Client: The site on this bacterial thioredoxin features a tryptophan just ahead of the active-site cysteines. The target is: MITNLTQENFNSQVAKAPGTHVIRFWASWCKPCTMAQPIFMKVAQAMQAEAHFAEVNIDTQPDLARRFGIRSIPTVVVAKDGEAVDGSMGVVDQGTLKALVKRHLD

My starting minibinder, the first parent, is: QPPVSADFRLDAEEFEEVKAVLRADDDYGGPPAFGVFLRPDGTYDLEVRAQDPDDPAARAEVEYLARLIEAKVREVRARR

This is the structural model for those sequences.
């Protein structure tokens, strides 16, 4: 349902995959990230026909965090063709996250 | 008044200890964003920042976490 991104699968799952990708950045020691996870899952379930949802653990994948210029967590990035086009920092509610994704659907 | 952010320069051992304390602590839940930057010399900049700087509760969480991190760092450094 939500793809766990690593350096090994990033190209096939995101950079070379068509469509809108919604990627959250998190770490296990980040309680706000853990609080945000159920919200992200609900949006993913509701919109999985329209966008691809993924996550990056910044402790195990620091190079992916750096590639997207992630300076803080939790953060959600919307990406197309492997490049960020929008994002949201901090914990946001389901409606805000849905609106963010909808702005970038084709 | 509680600060909107707190900043720490940590080596790798200190950061691992800080992660463990943050992971284990059940008393914080609604904060802040965490800024993490790995410096070229192998040390880390860790920032704890209020998501809403105008919210006194968010700033209080920053102060709480800053004291928790400070105590752990002091403990680690004293062992050396």
């Amino acid at each position: 349902m939500i793809t766990n991104l690593t350096q090994e699968n990033f190209n096939s799952q995101v950079a070379k995959a068509p469509g809108t990708h919604v990627i959250r950045f998190w770490a296990s020691w980040c309680k706000p990230c853990t609080m945000a996870q159920p919200i992200f899952m609900k949006v993913a379930q509701a919109m999985q026909a329209e966008a691809h949802f993924a996550e990056v653990n910044i402790d195990t994948q620091p190079d992916l965090a750096r590639r997207f210029g992630i300076r803080s967590i939790p953060t959600v990035v919307v990406a197309k063709d492997g490049e960020a086009v929008d994002g949201s920092m901090g914990v946001v509610d389901q409606g805000t996250l849905k609106a963010l994704v909808k702005r970038h659907l084709d | 008044q509680p600060p909107v952010s707190a900043d720490f320069r940590l080596d790798a051992e200190e950061f691992e200890e800080v992660k463990a304390v943050l992971r284990a602590d059940d008393d914080y839940g609604g904060p802040p964003a965490f800024g993490v930057f790995l410096r070229p010399d192998g040390t880390y900049d860790l920032e704890v920042r209020a998501q809403d700087p105008d919210d006194p509760a968010a700033r209080a969480e920053v102060e709480y976490l800053a004291r928790l991190i400070e105590a752990k760092v002091r403990e680690v450094r004293a062992r050396r």

Consultant: That is the target's Trp29, on a loop. Every structure and outcome we discuss is a computed prediction, with no experiment behind it.

Client: Round one puts leucine in place of the binder's Lys19, alanine in place of Leu22, glutamate in place of Pro31 and tyrosine in place of Phe34.

Consultant: Lys19, Leu22 and Phe34 surround the target's Trp29. Lys19 also pairs with its Asp59, Phe34 meets its Cys30, Pro32 and Ile73, and Pro31 touches its Pro32. The predicted effect is strongly negative. No reliable complex emerges, and no single mutation can be blamed.

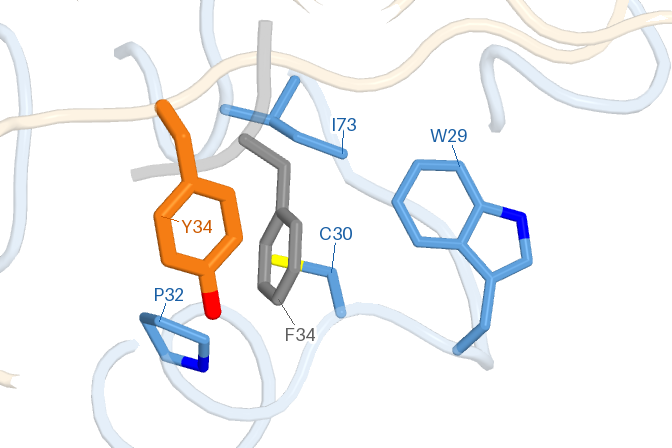
Tyrosine in place of Phe34 near target Trp29, Cys30, Pro32 and Ile73, with old side chain gray, new orange and target blue. Only one of the repeated predictions is pictured each time, with dashes for its possible hydrogen bonds; some don't hold up in repeat predictions, and the text doesn't count them.

Client: What about methionine in place of Lys19, phenylalanine in place of Pro31, lysine in place of Arg49 and histidine in place of Gln51?

Consultant: Besides those Lys19 and Pro31 contacts, Arg49 hydrogen-bonds to the target's Ser72, while Gln51 lies against its Gly90 and Val91, bonding to the latter's backbone. This ranks far worse. The binder's placement is too uncertain to say why.

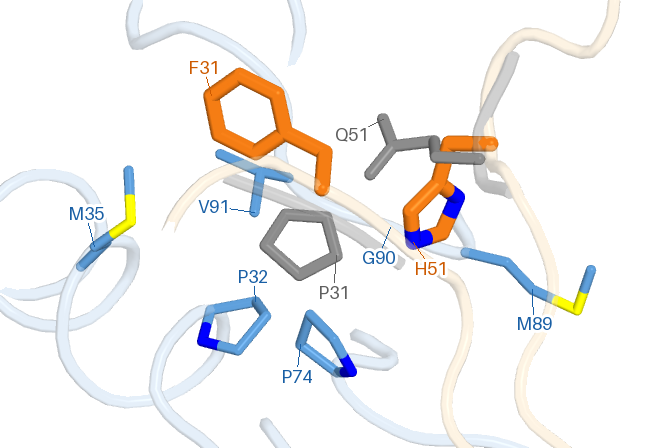
Histidine in place of Gln51 and phenylalanine in place of Pro31, overlaid on the parent's pose near target Pro32, Gly90 and Val91.

Client: Glutamate in place of Leu22, alone?

Consultant: Leu22, in the first helix, rests on the target's Trp29. The predicted loss is large, with no dependable pose. A charge probably suits that aromatic face poorly.

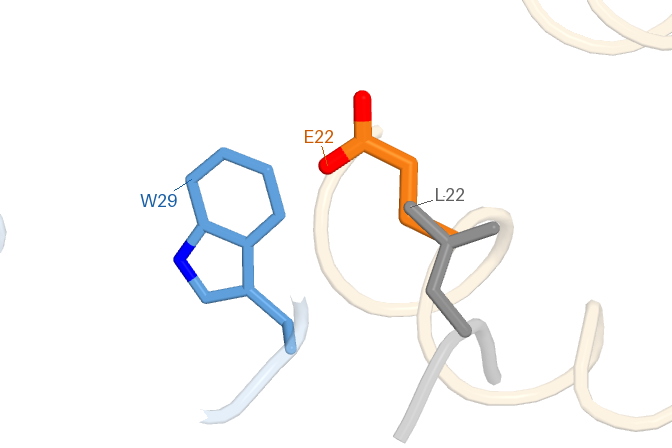
Glutamate in place of Leu22 beside target Trp29.

Client: Leucine in place of Arg23?

Consultant: This helix residue touches the target's Trp29 and hydrogen-bonds to its Ser28 and, through backbone, Lys31. The mutation is predicted to be neutral, so the parent stays. Leucine keeps only the Trp29 contact, suggesting those bonds are dispensable.

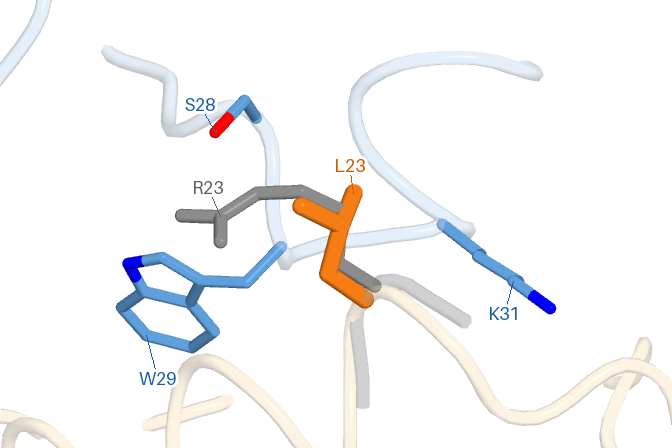
Leucine in place of Arg23 near target Ser28, Trp29 and Lys31.

Client: Glycine in place of Ala33, with glutamine in place of Val36?

Consultant: In the binder's second strand, Ala33 grazes the target's Ile73, and Val36 touches its Trp29 and pairs backbones with its Arg71. The variant ranks worse. Gln36 keeps the pairing but leaves Trp29, and Arg23's bond to target Lys31 goes. Lost nonpolar packing or a floppier strand could be responsible.

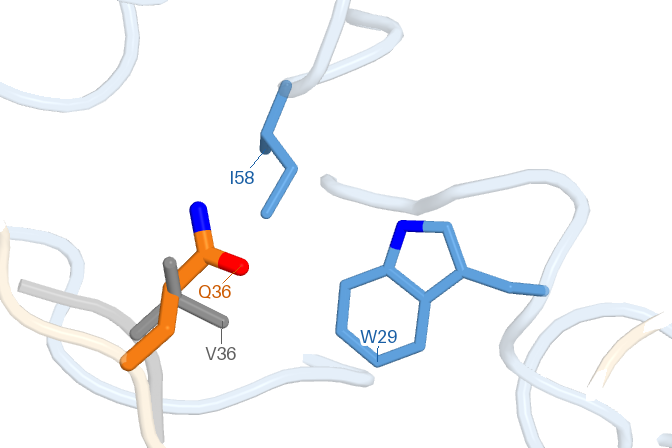
Glutamine in place of Val36 near target Trp29 and Ile58.

Client: Arginine in place of Gln51?

Consultant: That loop glutamine sits on the target's Gly90 and Val91. The mutation is predicted to weaken binding greatly. No convincing pose remains; perhaps arginine's broad tip cannot reproduce the bond to Val91's backbone.

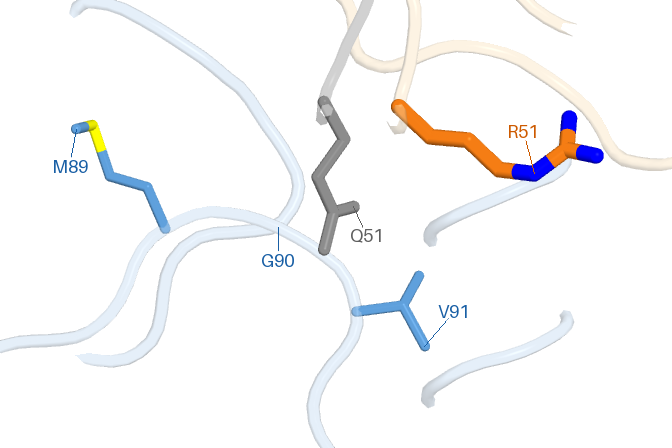
Arginine in place of Gln51 near target Met89, Gly90 and Val91.

Client: Alanine in place of both Arg23 and Gln51?

Consultant: Arg23 reaches the target's Ser28, Trp29 and Lys31, and Gln51 its Gly90 and Val91. The predicted effect is negative. Ala23 loses only Ser28, whereas Ala51 loses any consistent contact, making it the likelier cause.

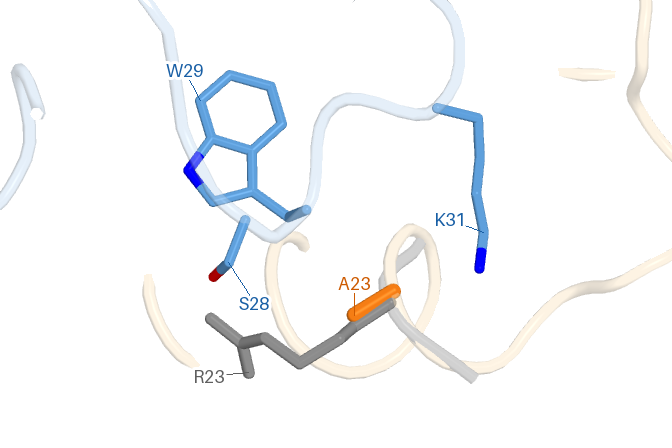
Alanine in place of Arg23 near target Ser28, Trp29 and Lys31.

Client: Alanine in place of Gly30, with histidine in place of Phe34?

Consultant: Gly30, in a loop, has no lasting contact; Phe34 covers the target's Trp29, Cys30 and Pro32. The pair is predicted to be deleterious. Histidine keeps those neighbours, but may be too polar for them. Elsewhere, gains at target Trp29 and Met35 accompany losses at its Lys31 and Gly90.

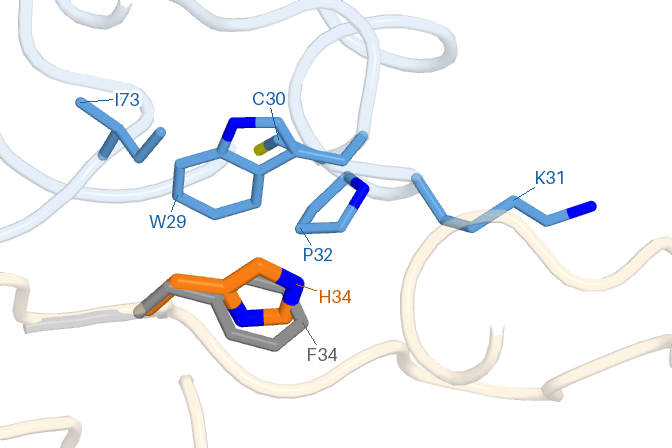
Histidine in place of Phe34 near target Trp29, Cys30, Pro32 and Ile73.

Client: Phenylalanine in place of Leu22, plus lysine in place of Arg49?

Consultant: Leu22 contacts the target's Trp29, and Arg49 bonds to its Ser72. This is a predicted loss. Phe22 still meets Trp29, Lys49 only skims Ser72, and Arg23 trades target Lys31 for a salt bridge with Asp59. The bulkier ring may nudge the helix.

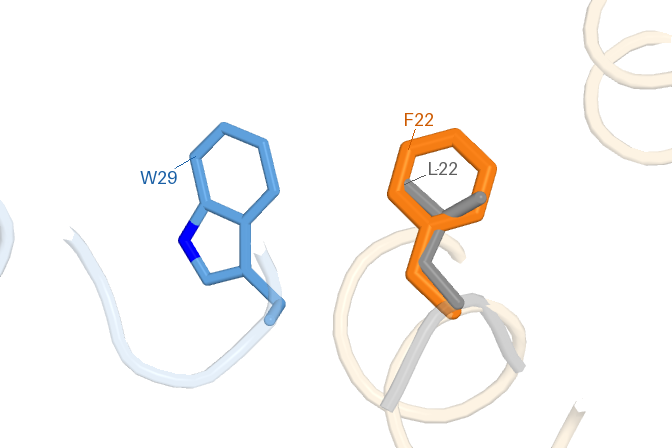
Phenylalanine in place of Leu22 beside target Trp29.

Client: Alanine in place of Gly30, with methionine in place of Arg49?

Consultant: Gly30 holds nothing steadily, while Arg49, in the third strand, bonds to the target's Ser72. The predicted effect is positive, making this the parent. Met49 gives up that bond and Ala30 finds no partner, but the binder's Pro31 now meets target Met35. The loop may settle better, though neither mutation is isolated.

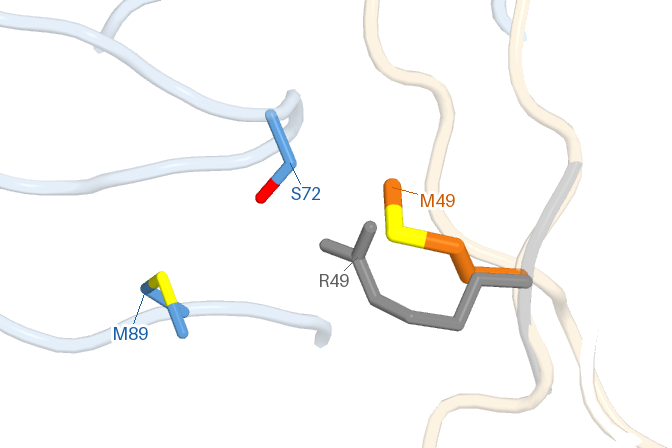
Methionine in place of Arg49 near target Ser72 and Met89.

Client: Lysine in place of Gln51?

Consultant: Gln51 touches the target's Gly90 and Val91, bonding to Val91's backbone. The variant ranks far worse. Here lysine retains only Gly90, so losing Val91 is the probable cost.

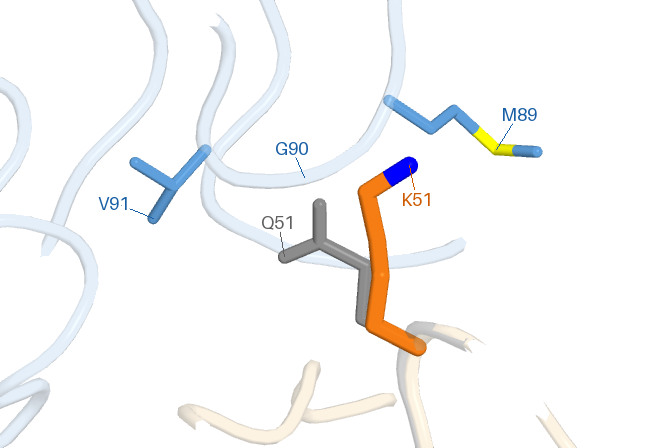
Lysine in place of Gln51 near target Met89, Gly90 and Val91.

Client: Valine in place of the binder's Pro32?

Consultant: It opens the second strand, against the target's own Pro32. The mutation is predicted to strengthen binding and is carried forward. Valine merely brushes target Pro32 and Pro74, and the binder's Pro31 disengages, but its Tyr28 gains bonds to the backbone of target Trp29 and Lys31. Valine's liking for strands may help reposition the preceding loop.

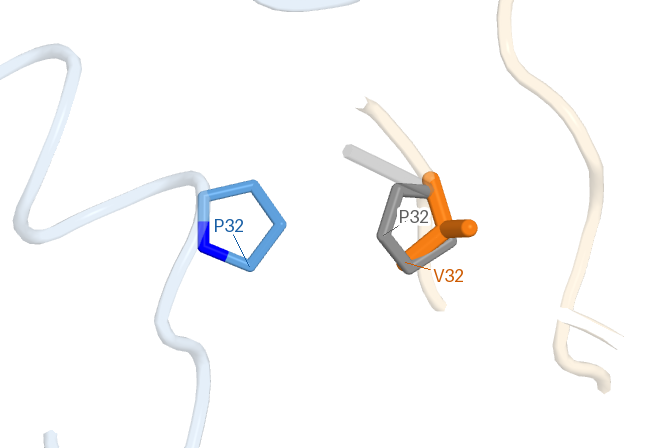
Valine in place of binder Pro32 beside target Pro32.

Client: Threonine in place of Arg23, with tryptophan in place of Gln51?

Consultant: Arg23 meets the target's Ser28, Trp29 and Lys31; Gln51 meets its Gly90 and Val91. The predicted loss is large. Thr23 keeps just the backbone bond to Lys31, and Trp51 hardly reaches Val91. Weakening both patches together plausibly explains it.

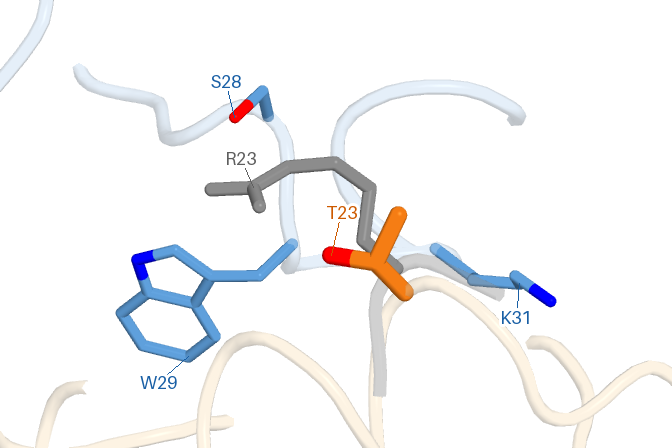
Threonine in place of Arg23 near target Ser28, Trp29 and Lys31.

Client: Tyrosine in place of Gly29, with leucine in place of Phe34?

Consultant: The binder's Gly29 skims the target's Met35, and Phe34 spans its Trp29, Cys30 and Pro32. The predicted effect is strongly negative. Tyr29 adds little, Leu34 misses Pro32, and the binder's Tyr28 loses its backbone bonds. New contacts with target Trp29 and Arg71 apparently cannot compensate.

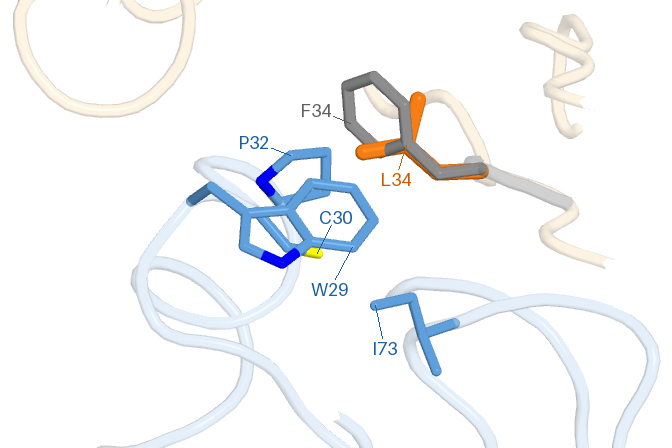
Leucine in place of Phe34 near target Trp29, Cys30, Pro32 and Ile73.

Client: Glycine in place of Pro31?

Consultant: In this parent, that loop proline has no persistent contact. The mutation is predicted to be beneficial, giving a new parent. Glycine makes none either, but the binder's Ala30 now rests on target Met35 and Val91, presumably because the loop bends more freely.

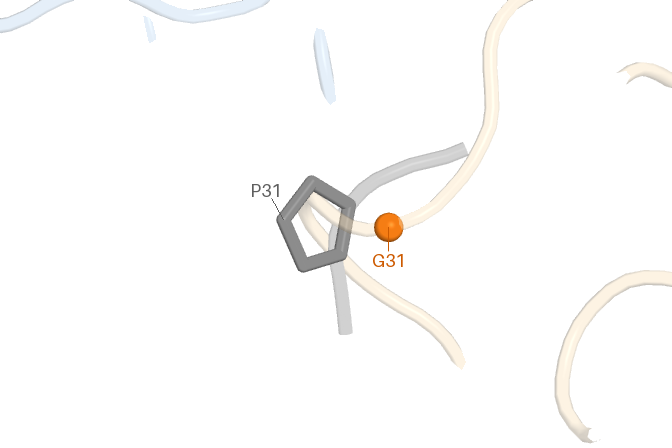
Glycine in place of Pro31, with no target residue near enough to draw.

Client: Leucine in place of Phe34, by itself?

Consultant: The ring lies across the target's Trp29, Cys30 and Pro32. This ranks far worse. Leucine preserves backbone pairing with target Ile73 but misses Pro32, and the binder's Val36 leaves target Ile58. The patch seems to need a broad, nonpolar ring.

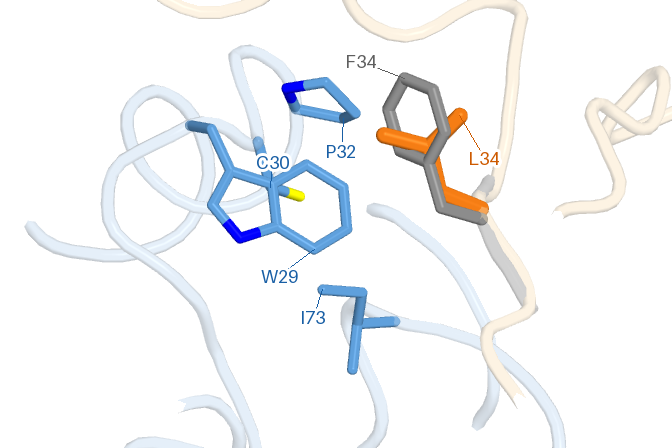
Leucine alone in place of Phe34 near target Trp29, Cys30, Pro32 and Ile73.

Client: Alanine in place of Arg23, arginine in place of Ala33, proline in place of Leu38 and lysine in place of Gln51?

Consultant: Arg23 contacts the target's Ser28, Trp29 and Lys31, Ala33 grazes its Ser72 and Ile73, Leu38 holds nothing, and Gln51 engages its Gly90 and Val91. This is a predicted gain, and all are kept. Arg33 bonds to target Ser72 and lies against Met89, while the binder's Phe37 reaches target Arg71. Ala23 drops only Ser28, and Pro38 stays unengaged. Lys51 now makes the Val91 backbone bond it lacked earlier, so its fit seems to depend on context. No mutation earns sole credit.

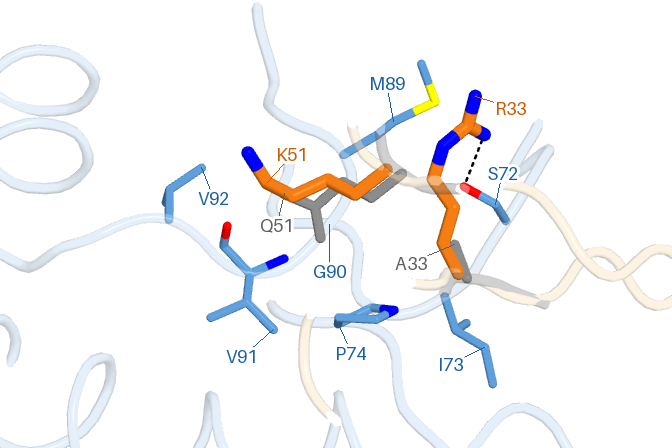
Lysine in place of Gln51 and arginine in place of Ala33 near target Ser72, Met89, Gly90 and Val91.

Client: Which design is best overall?

Consultant: That one, which ranks far better than the start and has a confidently predicted interface: QPPVSADFRLDAEEFEEVKAVLAADDDYGAGVRFGVFPRPDGTYDLEVMAKDPDDPAARAEVEYLARLIEAKVREVRARR

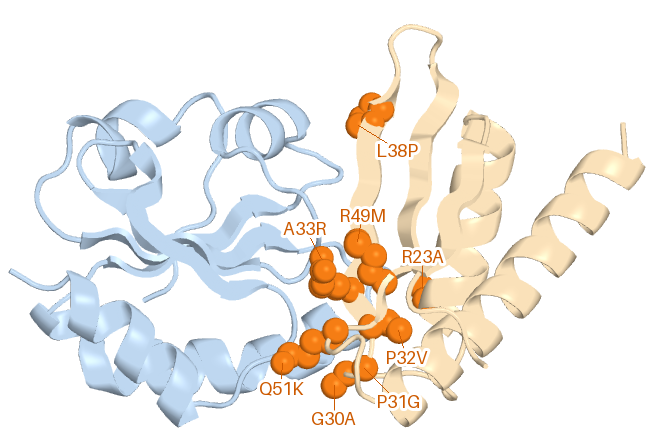
The final complex, target pale blue and binder pale orange, with side chains that differ from the start as orange spheres.

Client: So what does this target want?

Consultant: The predictions favor nonpolar packing around its Trp29, from the binder's Leu22, Phe34 and Val36, alongside Lys19, which also pairs with target Asp59. Phe34 should span to target Pro32, its backbone paired with Ile73. Position 51 needs a side chain that bonds to target Val91's backbone: glutamine, or lysine in the right surroundings. Position 23 can do without arginine.

They also favor Gly31 and Val32 over prolines, apparently letting the binder's Tyr28 reach the backbone of target Trp29 and Lys31, and its Ala30 reach target Met35 and Val91. Arg33 against target Ser72 and Met89 appears helpful, though only seen in combination. They disfavor glutamate at 22, leucine or probably polar rings at 34, and anything at 51 that lets go of Val91.